The target is a MarR family transcriptional regulator from Leuconostoc, possibly a single domain of the full protein. Its site is largely helical, with a short loop at one edge, and mixes polar side chains with valine, isoleucine and leucine. The binder is a 122-residue nanobody, numbered sequentially along its chain rather than by an antibody scheme. All structures and effects described here come from computational prediction, not from measurement.

Target sequence: MEKQQQFEKIKQLLRDSHSEDDAEQQWFLKHARSEQSRDFIATQKRFTHSELQILSQLVVNGNVTTFKILQQTSNLSQGMLSRYVNHLAQLTLIEKFHPQDNKKEISLRLTNLGEELGRLHLELHQRISTNEQKILEEYTEQEINTMLEVVSKLIAARQHI

Starting nanobody: QVQLVETGGGLVQAGGSLRLSCAASGNFFGMLNMGWYRQAPGKQRELVAAINFYGNTNYADSVQGRFTISRDNAKNAVYLQMNSLTPEDTAVYFCNAKPWFATEDFKNPSYWGQGTQVTVSS

The nanobody's CDR1 lies against target V59, L122 and Q126, and its CDR2 follows the helix from target S129 to E137. CDR3 reaches across target Q53 to the stretch from Q72 to L76. Each variant is made from the current lead, initially the starting nanobody, and compared with it. All changes are in the binder, and residues belong to the binder unless marked as the target's.

F53W is predicted to be harmless but brings no gain, so it is not kept. Tryptophan covers target S129, T130 and Q133 just as phenylalanine does, and the larger ring apparently finds no further surface to use. Elsewhere, framework Q1 loses contact with target N61.

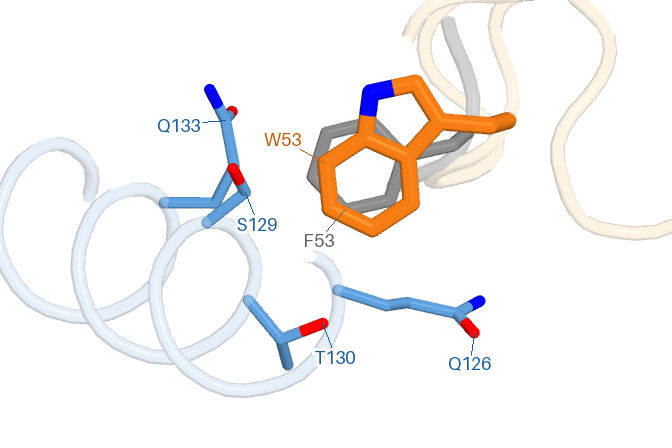
F53W near target Q126, S129, T130 and Q133, with the old side chain in gray, the new one in orange and target residues in blue. Each close-up shows one of several predicted models, with close polar atoms joined by dashes; only those that persist from model to model count as bonds in the text.

G30Y+P99L+F101L is predicted to stabilize the complex and becomes the current lead. In CDR1, Y30 packs against target Q126, replacing the glycine's backbone hydrogen bond. In CDR3, P99 only grazes target V60, whereas L99 rests against both V60 and L122 of the target. L101 keeps target Q53 but gives up target L122. Better coverage of the hydrophobic patch may account for the gain, although the three changes are not separated.

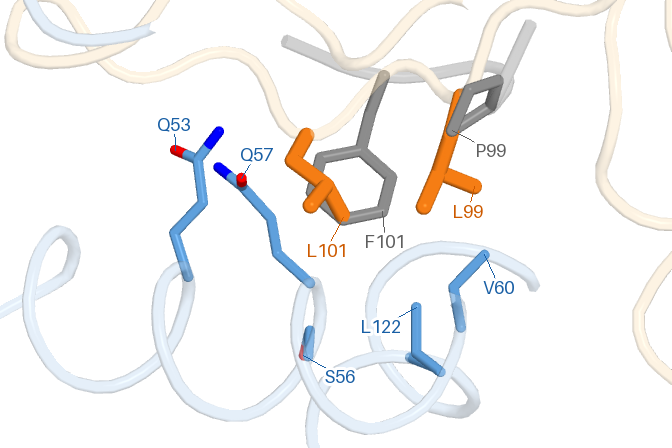
P99L and F101L near target Q53, Q57, V60 and L122.

M34V+F53W+K107G is predicted to destabilize the complex severely, leaving no reliable binding arrangement. In the lead, M34 has no steady target contact, F53 lies along the target helix, and K107 meets target T73 through both packing and a backbone hydrogen bond. Since F53W was tolerated in the starting nanobody, suspicion falls on the other two changes.

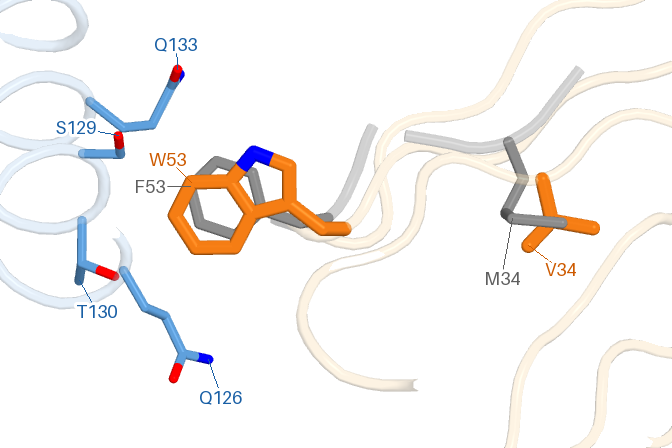
F53W and M34V, shown with target Q126, S129, T130 and Q133.

K107G alone is predicted to be very harmful. Glycine preserves the backbone hydrogen bond with target T73 but loses the packing, and a new bond from the L101 backbone to target Q53 does not compensate. The lysine probably both covers the threonine and restrains a backbone that glycine leaves too flexible. This change could be enough to explain the preceding result.

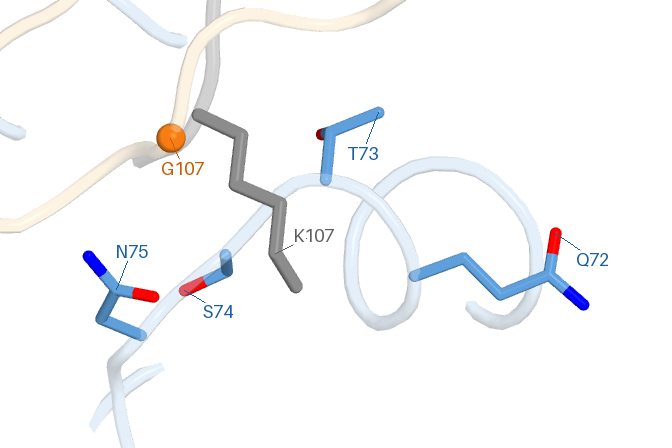
K107G beside target Q72, T73, S74 and N75.

T103S is predicted to destabilize the complex greatly, and the nanobody can no longer be placed with confidence. T103 packs against target Q53 and hydrogen-bonds to it. Serine keeps the hydroxyl and lacks only a methyl group, which suggests that threonine's branched shape helps seat this part of CDR3.

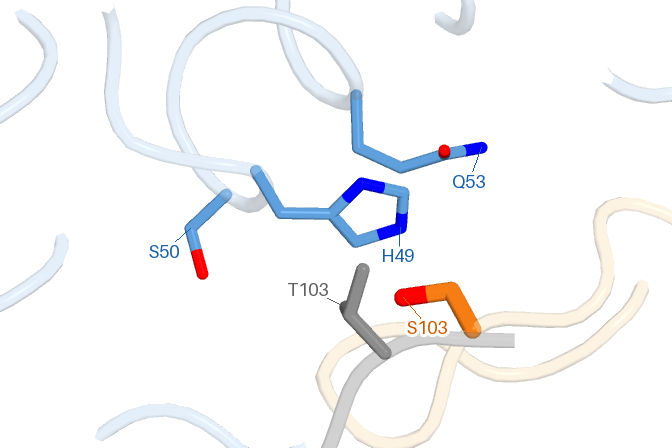
T103S near target H49, S50 and Q53.

For Y54F+E104D+K107F, the predicted effect is very harmful, with no dependable model of the complex. Y54F removes the hydroxyl that hydrogen-bonds to target E137, and K107F puts a rigid ring where lysine lies against target T73. E104D shortens a residue that meets target N75 through its backbone. Their individual costs are unresolved.

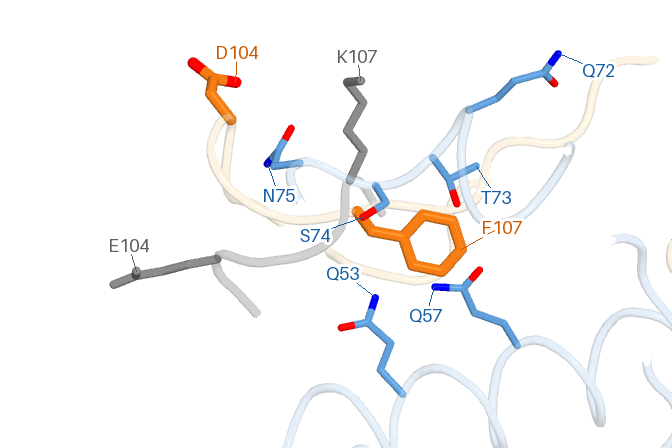
K107F and E104D laid onto the earlier design's pose, near target Q57 and Q72 to N75.

P109A is predicted to destabilize the complex. Proline packs against target Q57, while alanine makes no steady contact, and F106 also loses touch with target L81. K107 gains packing against target N75, but the proline ring seems the more useful feature, perhaps because it also stiffens CDR3.

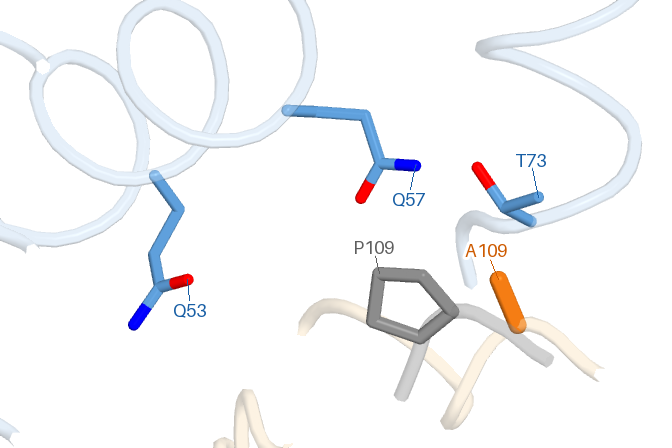
P109A near target Q53, Q57 and T73.

F28V+F53T+K107E is predicted to do major harm, and its position on the target is uncertain. The variant shrinks two aromatic residues: F28, which covers target V59, V60 and L122, and F53, which spans target Q126 to Q133. It also reverses the charge beside target T73. Any of these could contribute.

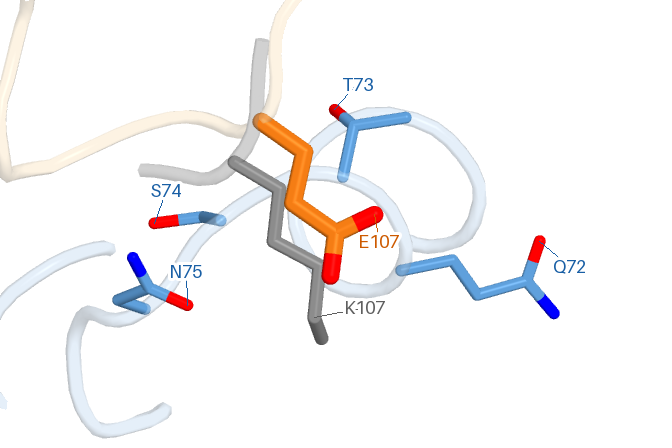
K107E beside target Q72, T73, S74 and N75.

With N52R+D105L+P109K, the complex is predicted to be strongly destabilized and has no trustworthy geometry. In the lead, N52 hydrogen-bonds to target Q133 and P109 touches target Q57. D105 hydrogen-bonds to target S50, while its backbone bonds to target S74 and N75. Leucine has no polar group to offer the serine, a plausible cost, though the two new long, basic side chains may also interfere.

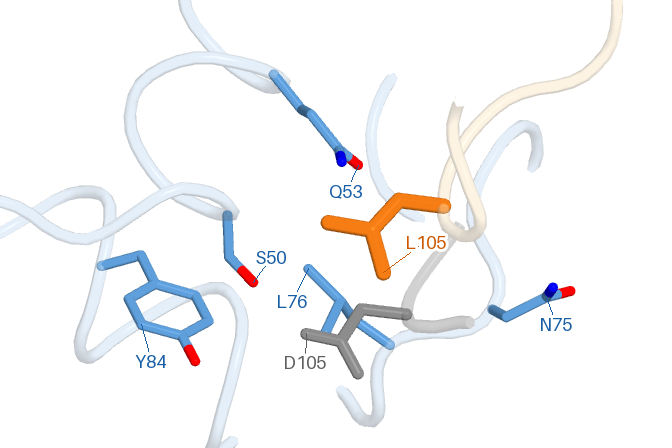
D105L among target S50, Q53, N75, L76 and Y84.

M31Y+N52R+L101V is predicted to be very harmful. Y31 retains methionine's packing against target L122 and Q126, and V101 still touches target Q53. R52, however, loses asparagine's hydrogen bond to target Q133. F53 also leaves target T130, and T103 no longer bonds to target Q53. The lost polar contacts may outweigh new packing by F106 and K107, but no single change can be blamed.

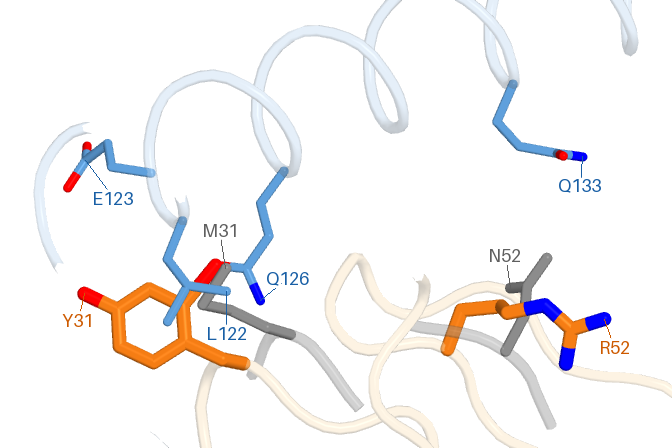
M31Y and N52R near target L122, E123, Q126 and Q133.

F28D+Y30F+T103E is predicted to destabilize the complex drastically, and no credible arrangement emerges. Aspartate replaces the ring covering target V59, V60 and L122, putting a charge where it is likely to be unwelcome. Glutamate replaces the compact threonine at target Q53. Y30F, which removes only a hydroxyl from the ring against target Q126, looks the mildest change.

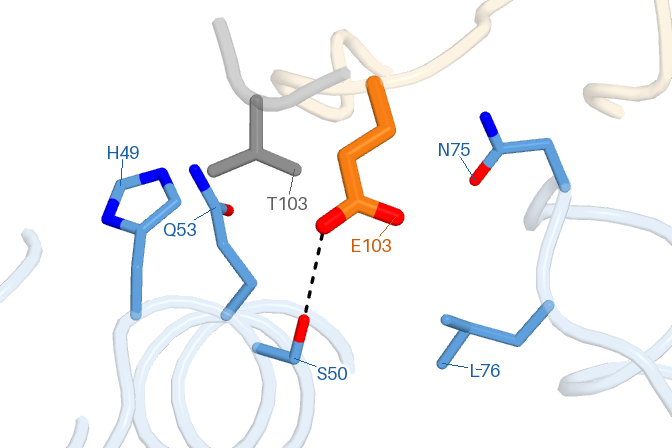
T103E near target H49, S50, Q53 and N75.

N58K+E104P+N108Q is predicted to be helpful and is adopted as the current lead. Positions 58 and 108 have no steady target contact before or after. P104 keeps glutamate's backbone hydrogen bond to target N75, and W100 gains packing against target H125. These contacts explain little of the gain. Proline may preorganize CDR3, but its effect is not isolated.

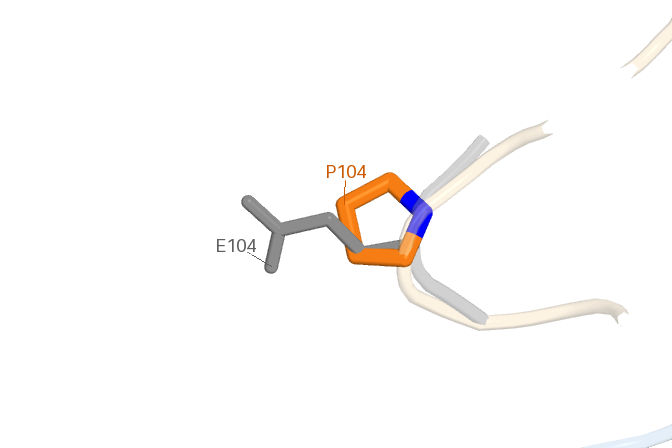
E104P, with no target residue close enough to be drawn.

P104A+K107F+P109T is predicted to cause a large destabilization, leaving the nanobody's placement unresolved. Both prolines are replaced, one bonded through its backbone to target N75 and the other resting against target Q57. The lysine at target T73 goes too. The result fits the earlier losses from changing 107 or 109 alone.

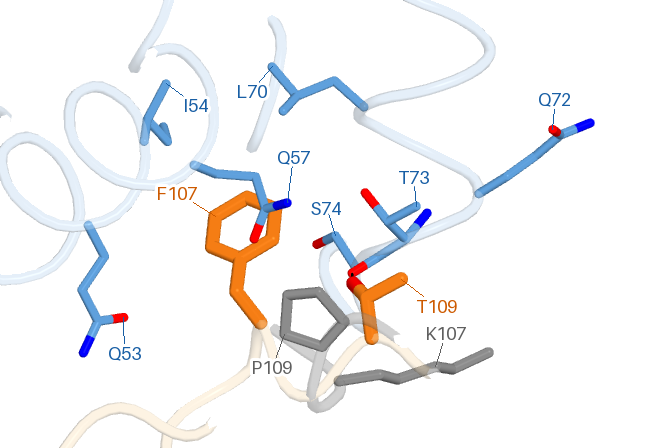
K107F and P109T near target Q53, Q57, Q72 and T73.

L101F+D105A+F106P is predicted to be highly harmful. F101 loses the contact that L101 makes with target H125 in this lead, and A105 keeps none of aspartate's interactions. F106 nestles among target S50, Q53, I54, S74, L76 and L81, whereas P106 touches only target N75. P104 and K107 also lose their backbone bonds to the target, suggesting that this whole segment comes unseated.

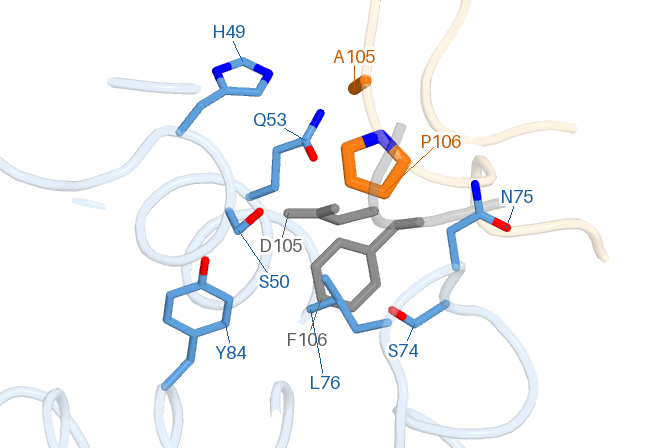
F106P and D105A near target S50, Q53, S74, N75 and L76.

N56G+L101P+P104E is predicted to destabilize the complex. G56 cannot make asparagine's hydrogen bond to target Q133, and N52 and F53 lose that partner as well. E104 keeps the backbone bond to target N75. P101 has no steady contact, and W100 trades target H125 for target Q53, S56 and L122. The weakened CDR2 contacts are a possible cause, as is a looser backbone at 104.

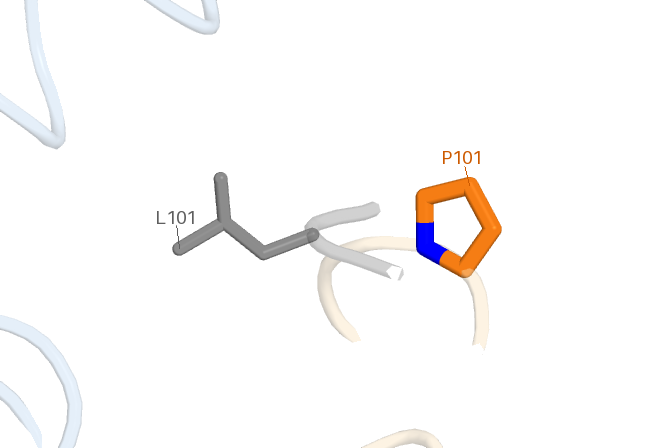
L101P with the old binder laid onto the new pose and no target residue close enough to be drawn.

The prediction for W100Y+L101F+A102G is harmful. Tryptophan packs against target H125 and Q126, whereas Y100 bonds through its backbone to target Q126 and lies against target S129 and Q133. F101 reaches target Q53, Q57 and L122, G102 only brushes the surface, and K58 forms a salt bridge with target E137. In CDR1, however, F28 loses target V59 and L122, and Y30 loses target Q126. The new contacts apparently do not repay that loss.

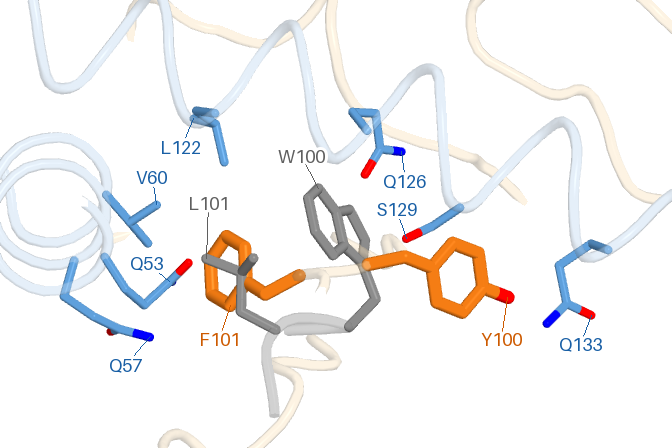
W100Y and L101F among target Q53, Q57, L122, Q126, S129 and Q133.

L101P alone is predicted to stabilize the complex and becomes the current lead. Proline gives up leucine's contact with target H125 and makes no steady one of its own. Its neighbor W100 again leaves target H125 to pack against target Q53, S56 and L122, so proline probably acts by shaping the loop and redirecting the tryptophan. The earlier loss with N56G+L101P+P104E therefore points to one or both of the accompanying changes.

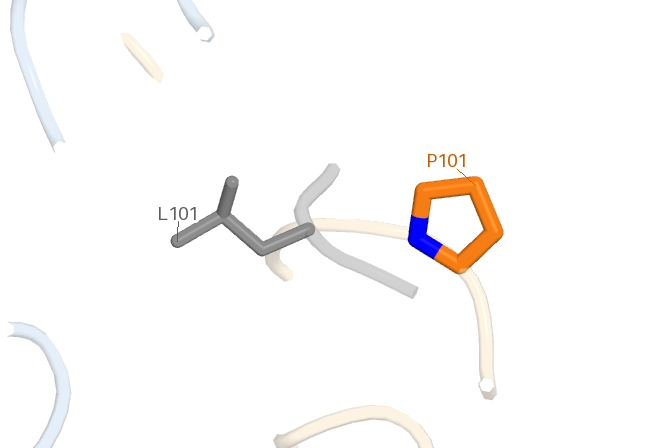
L101P, with the old binder superimposed on the new pose and no target residue near enough to draw.

This lead is the best design overall, with a confidently modelled interface and a predicted complex far more stable than the starting one. Relative to the start, it carries G30Y+N58K+P99L+F101P+E104P+N108Q.

Final nanobody: QVQLVETGGGLVQAGGSLRLSCAASGNFFYMLNMGWYRQAPGKQRELVAAINFYGNTKYADSVQGRFTISRDNAKNAVYLQMNSLTPEDTAVYFCNAKLWPATPDFKQPSYWGQGTQVTVSS

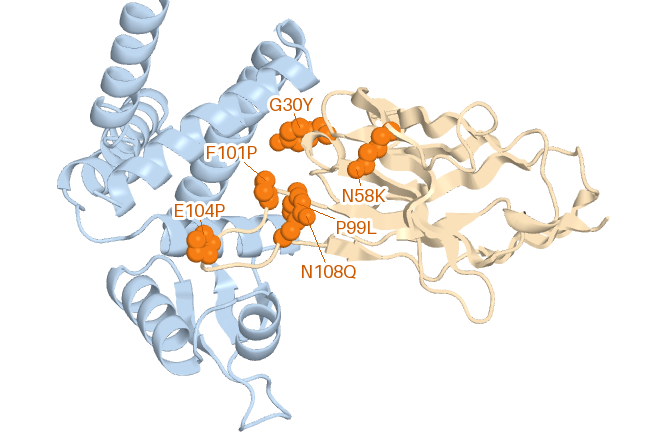
The whole final complex, with the target in pale blue, the binder in pale orange and side chains that differ from the start as orange spheres.

For this target, the predictions favor large nonpolar side chains over the patch around target V59, V60 and L122, supplied by F28, M31, L99 and W100, with Y30 against target Q126. Along the target helix from S129 to E137, they favor aromatic residues at 53 and 54, the Y54 hydroxyl facing target E137, and asparagines at 52 and 56 bonding to target Q133. In CDR3, they favor aspartate at 105 for target S50, phenylalanine at 106 against target I54 and L76, and lysine at 107 along target T73, with the backbone hydrogen-bonded to target T73 through N75. Many of these preferences rest on combined changes.

Single changes give the clearest evidence, supporting P101, T103, K107 and P109, even though only K107 among them touches the target steadily in the final model. Loop shape thus appears to matter alongside direct contact, and P104 may contribute in the same way. The predictions argue against trimming 103, 107 or 109, and more tentatively against a charge at 28, arginine at 52 or replacing the D105 and F106 pair.